A histidine set between two cysteines marks this site on a heavy metal transport/detoxification protein from Thermotogae. Basic residues follow along a helix, and a loop bearing a tyrosine lies nearby.

Target sequence: MKIWIDGMSCEHCRKRVERQLEMLEEVRKVSVDLDSGIAFLSGAGLTPDRIVEAIKNAGYEVKEIEED

Starting minibinder: SHHFRKMLAKAAAVSTEAELMDMFDDIRDLVEQGKLSQKDVDRIFDVLDKAIKRNPPKKYEKYDKMMDRNFDIIIDLILRLQQ

Modelled complex:
Amino acid sequence: MKIWIDGMSCEHCRKRVERQLEMLEEVRKVSVDLDSGIAFLSGAGLTPDRIVEAIKNAGYEVKEIEED
Amino acid sequence: SHHFRKMLAKAAAVSTEAELMDMFDDIRDLVEQGKLSQKDVDRIFDVLDKAIKRNPPKKYEKYDKMMDRNFDIIIDLILRLQQ
């Protein structure tokens, strides 16, 4: 699953997004690329609604989700 | 803005723990007053991260943890003020 995130411009921003996503039980691996603004997630039972909420709680906005 | 540019200049000069703590206090105060946006805070923290990297590894590691904790506090504050 690929998630395009708007507004993420710093290393601590990236770490905060990563932490919020890693808190989700269904998420196995998170990789957040600051330069592209893309989060790459793997796991079981990933739901877009929960991912959007986690990123909003980190203080950022989802632009697009591309599911596997 | 004048507040944002002042904070960037101050952030670039940070070298001690006391200066770093003063930065967090100043940022929180300006956020409370509505004078810094989240984008402003993100940019200030990017400059701070570069500044603290000039320290020896053990001090950098300590300051980096302080940065992560205070970034969370400040972003949570911004989000709370939007409610």

All structures and effects here are a model's predictions, plausible but untested by experiment. Substitutions are always in the binder, and the residues they contact are the target's.

We begin with D to E at position 64, D to F at 68 and F to Y at 71, all in helix 4. Both aspartates pair with the target's K15, while F71 lies against C10, H12, C13 and R16. Predicted affinity falls relative to the start. Y71 gains a hydrogen bond to Y60, but both K15 salt bridges vanish, a plausible cost.

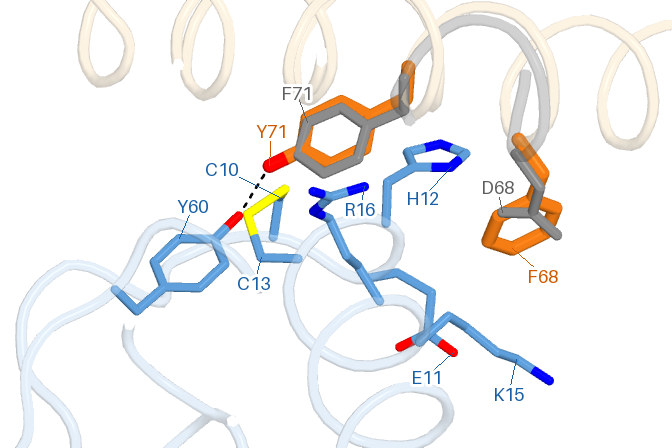
F71Y and D68F near the target's H12, K15 and Y60, with old side chains gray, new ones orange and target residues blue. These views use one predicted model apiece and draw its polar contacts as dashes; some don't hold up in repeat predictions, and the text doesn't count them.

Next come D to Y at position 68 and F to L at 71, replacing a partner of K15 and the ring beside the cysteines. Affinity will probably drop sharply. The model finds no reliable pose; lost charge and lost aromatic surface could both contribute.

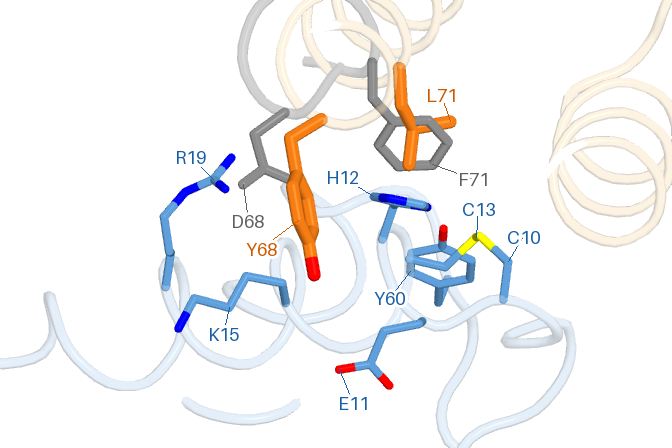
F71L and D68Y beside the target's H12, C13 and K15.

Consider D to M at position 42 and D to G at 64. D42, in helix 3, touches C13 and hydrogen-bonds to Y60; D64 pairs with K15. This mutant is predicted to underperform the start. M42 reaches both cysteines, but that seems not to repay the lost hydrogen bond and salt bridge.

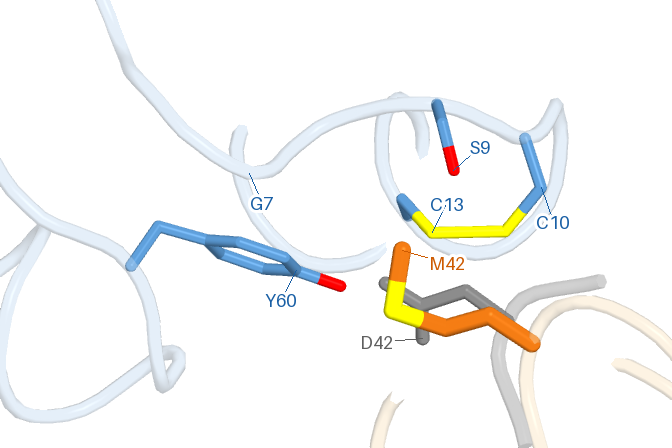
D42M with the target's C10, C13 and Y60.

Now take Q to N at position 38, M to S at 67 and F to T at 71. Q38 hydrogen-bonds to the G59 backbone, and the other two contact H12. The computed effect is strongly unfavorable. No dependable complex emerges, perhaps because the smaller side chains leave gaps.

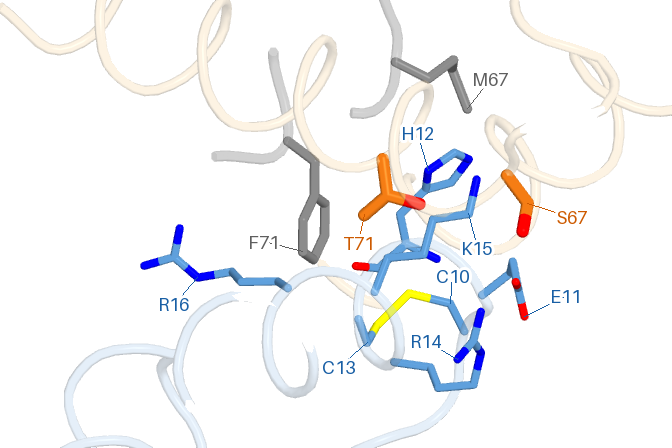
F71T and M67S, overlaid on the starting pose, near the target's H12 and C13.

With D to E at position 42, the side chain meeting C13 and Y60 lengthens by one carbon. Predicted affinity rises, and this mutant becomes the current lead. E42 keeps the Y60 hydrogen bond and also touches C10, suggesting that extra reach suits the cysteine loop.

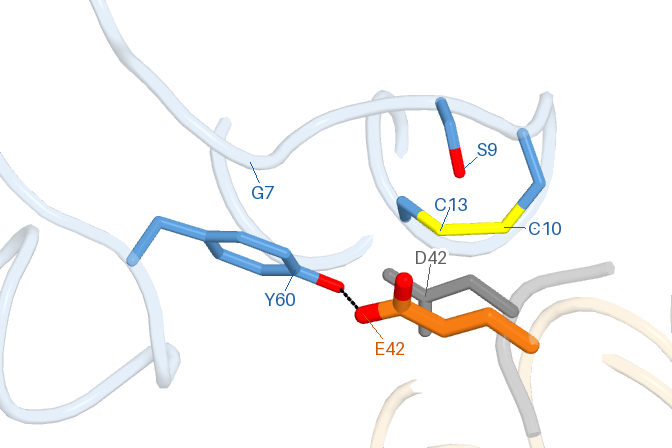
D42E among the target's C10, C13 and Y60.

Also in helix 3, take D to N at both positions 46 and 49. D46 only grazes S9 and C10, while D49 hydrogen-bonds to H12. Affinity will probably increase, so both join E42 in the current lead. N46 hydrogen-bonds to the S9 backbone and rests against C10, although N49 loses its bond to H12. In helix 4, D64 now bonds to H12 and D68 pairs with R19. Neutral amides may sit more easily near the target's acidic E11, but we cannot credit either substitution separately.

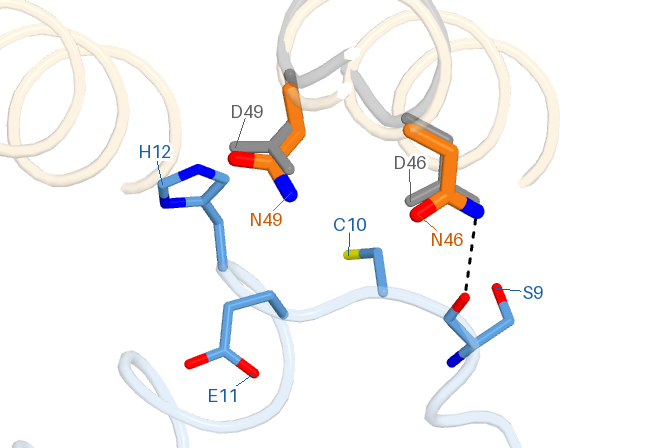
D46N and D49N along the target's S9, C10, E11 and H12.

F to L at position 45 replaces a ring that now leans on H12. The mutant is predicted to perform like the current lead and is not kept. L45 hardly reaches H12, so that contact appears dispensable.

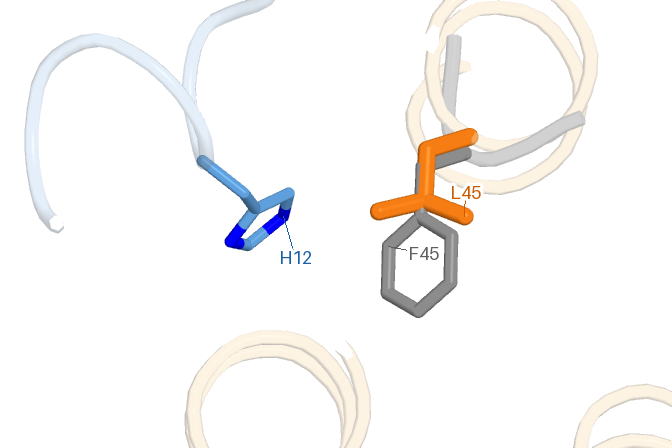
F45L beside the target's H12.

Now combine E to D at position 42 with D to H at 68. E42 hydrogen-bonds to S9 and Y60; D68 bonds to H12 and pairs with K15 and R19. The modelled effect is very unfavorable. All these polar links disappear, as do those of D64, so both interface helices probably lose anchorage.

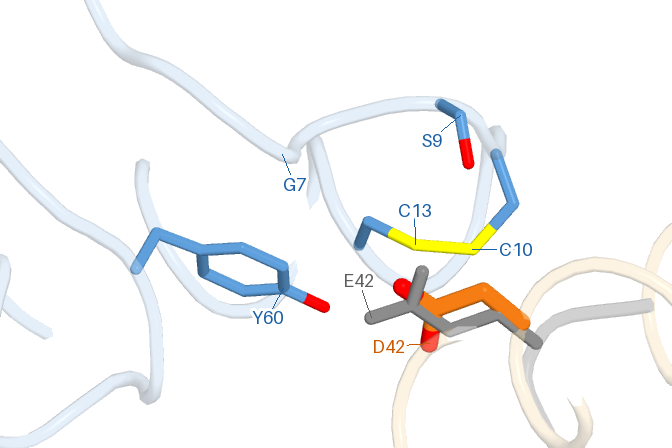
E42D near the target's S9, C10, C13 and Y60.

Q to Y at position 38 and D to S at 76 replace the partners of the G59 backbone and R16, respectively. Predicted affinity falls far below the current lead's. The binder's placement becomes uncertain; a bulky ring or an uncompensated arginine could be responsible.

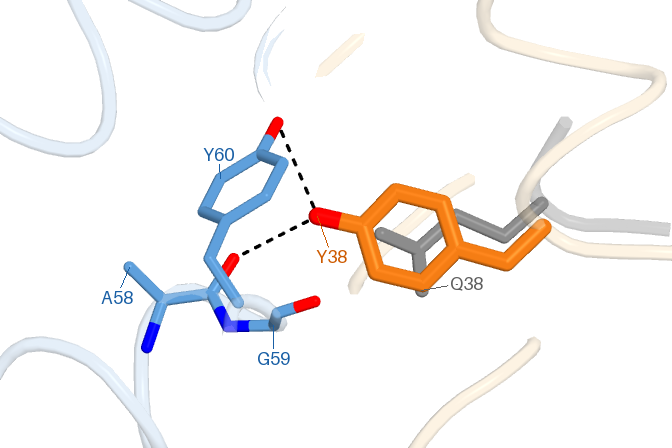
Q38Y by the target's A58, G59 and Y60.

The next mutant has F to L at position 45, D to K at 72 and I to S at 75. F45 touches H12, D72 pairs with R16 and R19, and I75 rests against R16. Affinity will probably decrease steeply. No convincing pose remains. Since L45 alone is tolerated, suspicion falls on the lysine facing arginines and the lost nonpolar bulk at 75.

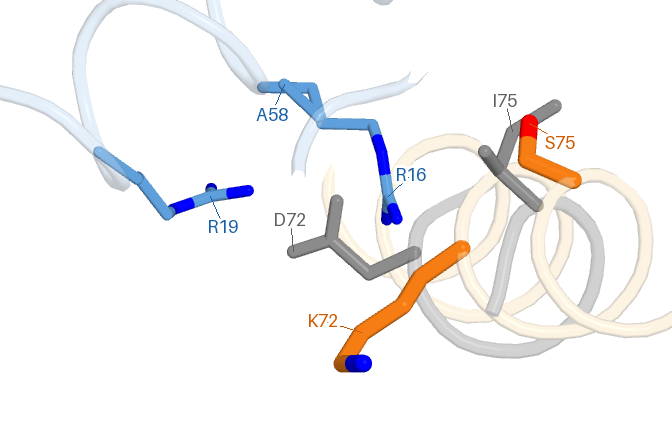
D72K and I75S facing the target's R16 and R19.

D to L at position 72 and D to A at 76 remove the acids that pair with R16 and, for D72, R19. This binder is predicted to underperform the current lead by a wide margin. The model cannot settle on an arrangement, consistent with these arginines needing countercharges.

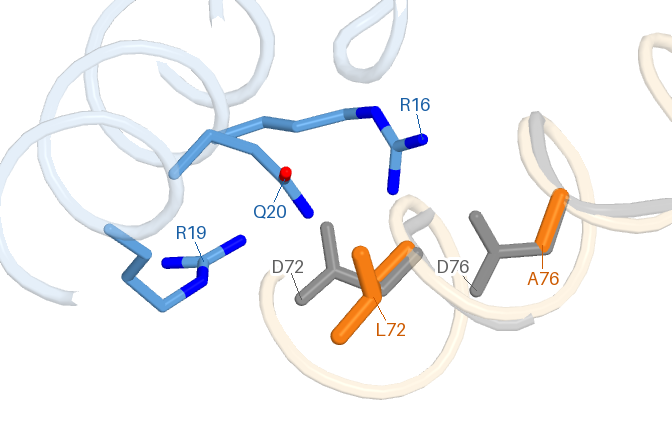
D72L and D76A, overlaid on the current lead's pose, near the target's R16 and R19.

Take Q to R at position 38, which bonds to the G59 backbone, with E to D at 42, which bonds to S9 and Y60. The computed effect is strongly unfavorable. R38 keeps the G59 bond and adds one to the G7 backbone, but D42 again loses its hydrogen bonds, and the binder's D68 releases R19. The shortened acid is a likely contributor.

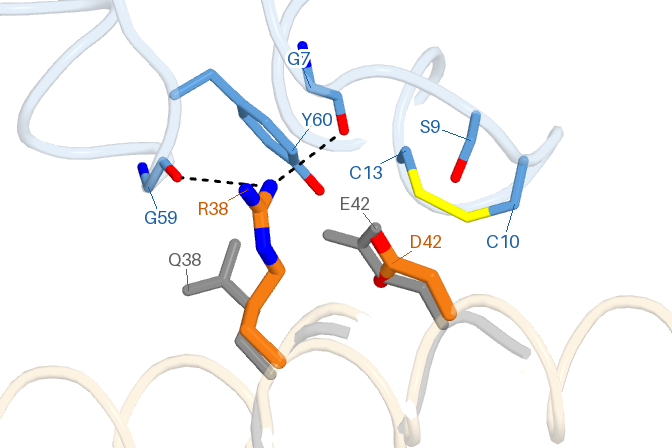
E42D and Q38R with the target's G7, S9, G59 and Y60.

F to V at position 71 and I to E at 75 alter two nonpolar neighbors of R16, the first also covering H12 and the cysteines. Predicted affinity drops greatly. No trustworthy pose results, so an added acid near R16 apparently cannot replace their packing.

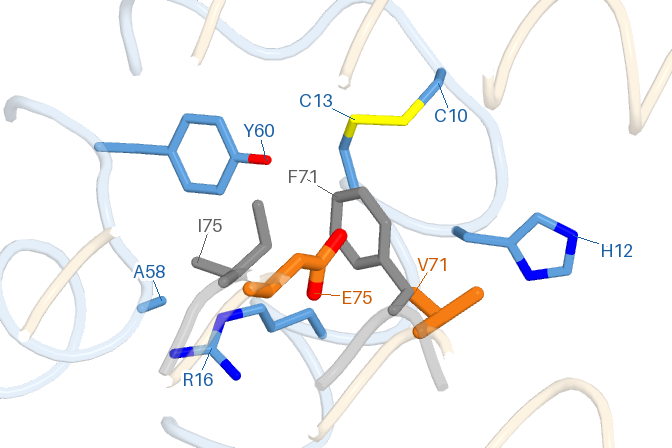
F71V and I75E, overlaid on the current lead's pose, near the target's H12, C13 and R16.

Next are R to K at position 54, D to N at 64 and F to G at 71. The binder's R54 makes no lasting contact, D64 engages H12 and K15, and F71 spans C10 to R16. Affinity will probably fall a long way. The binding geometry is unresolved; glycine may both leave a cavity and loosen the helix, while N64 forfeits a charge.

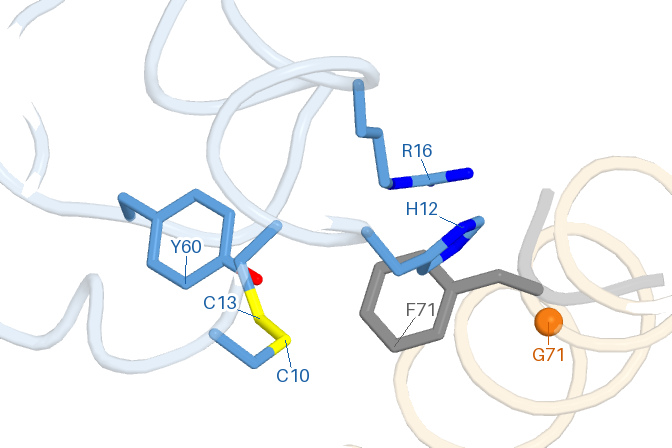
F71G opposite the target's C10, H12, C13 and R16.

Consider F to Q at position 71, D to E at 72 and L to I at 79, whose original residues meet the cysteine motif, the arginines and G59, respectively. The mutant is predicted to trail the current lead badly, with no well-defined complex. Because the other substitutions are conservative, losing the ring is the likeliest cause.

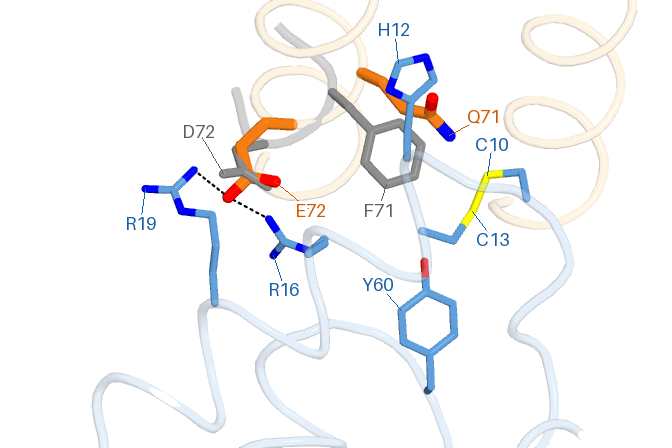
F71Q and D72E near the target's H12, C13, R16 and R19.

Now take H to Y at position 2, F to L at 45 and I to M at 75. The binder's H2 has no stable target contact, F45 touches H12, and I75 meets R16. The modelled effect is favorable, and all three are kept. Y2 stays out of the interface, L45 touches C10, and M75 remains against R16. E42 gains a bond to the S9 backbone, while F71 leaves C10. Flexible methionine may fit the arginine better, but the contacts do not single out a cause.

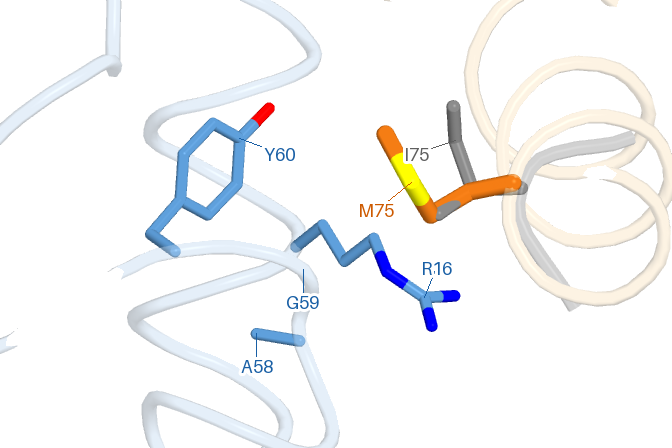
I75M with the target's R16, A58, G59 and Y60.

This mutant is the best overall, predicted to bind far better than the start, with a confidently modelled interface. It carries Y2, E42, L45, N46, N49 and M75.

Final sequence: SYHFRKMLAKAAAVSTEAELMDMFDDIRDLVEQGKLSQKDVERILNVLNKAIKRNPPKKYEKYDKMMDRNFDIIMDLILRLQQ

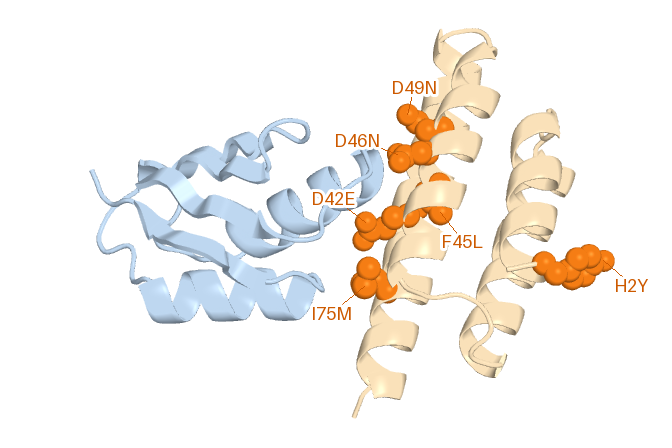
The final complex, target pale blue and binder pale orange, with side chains that differ from the start as orange spheres.

What does this target want? The predictions favor glutamate at binder position 42, long enough to bond with S9 and Y60, and asparagines at 46 and 49 beside the cysteine motif. They favor phenylalanine at 71, against H12, C13 and R16, with nonpolar support at 67, 75 and 79; position 45 accepts leucine or phenylalanine. Aspartates at 64, 68, 72 and 76 complement K15, R16 and R19, while glutamine at 38 holds the G59 backbone. Avoid shortening E42, shrinking F71, or neutralizing or reversing the helix 4 acids, remembering that most of these warnings come from combined substitutions.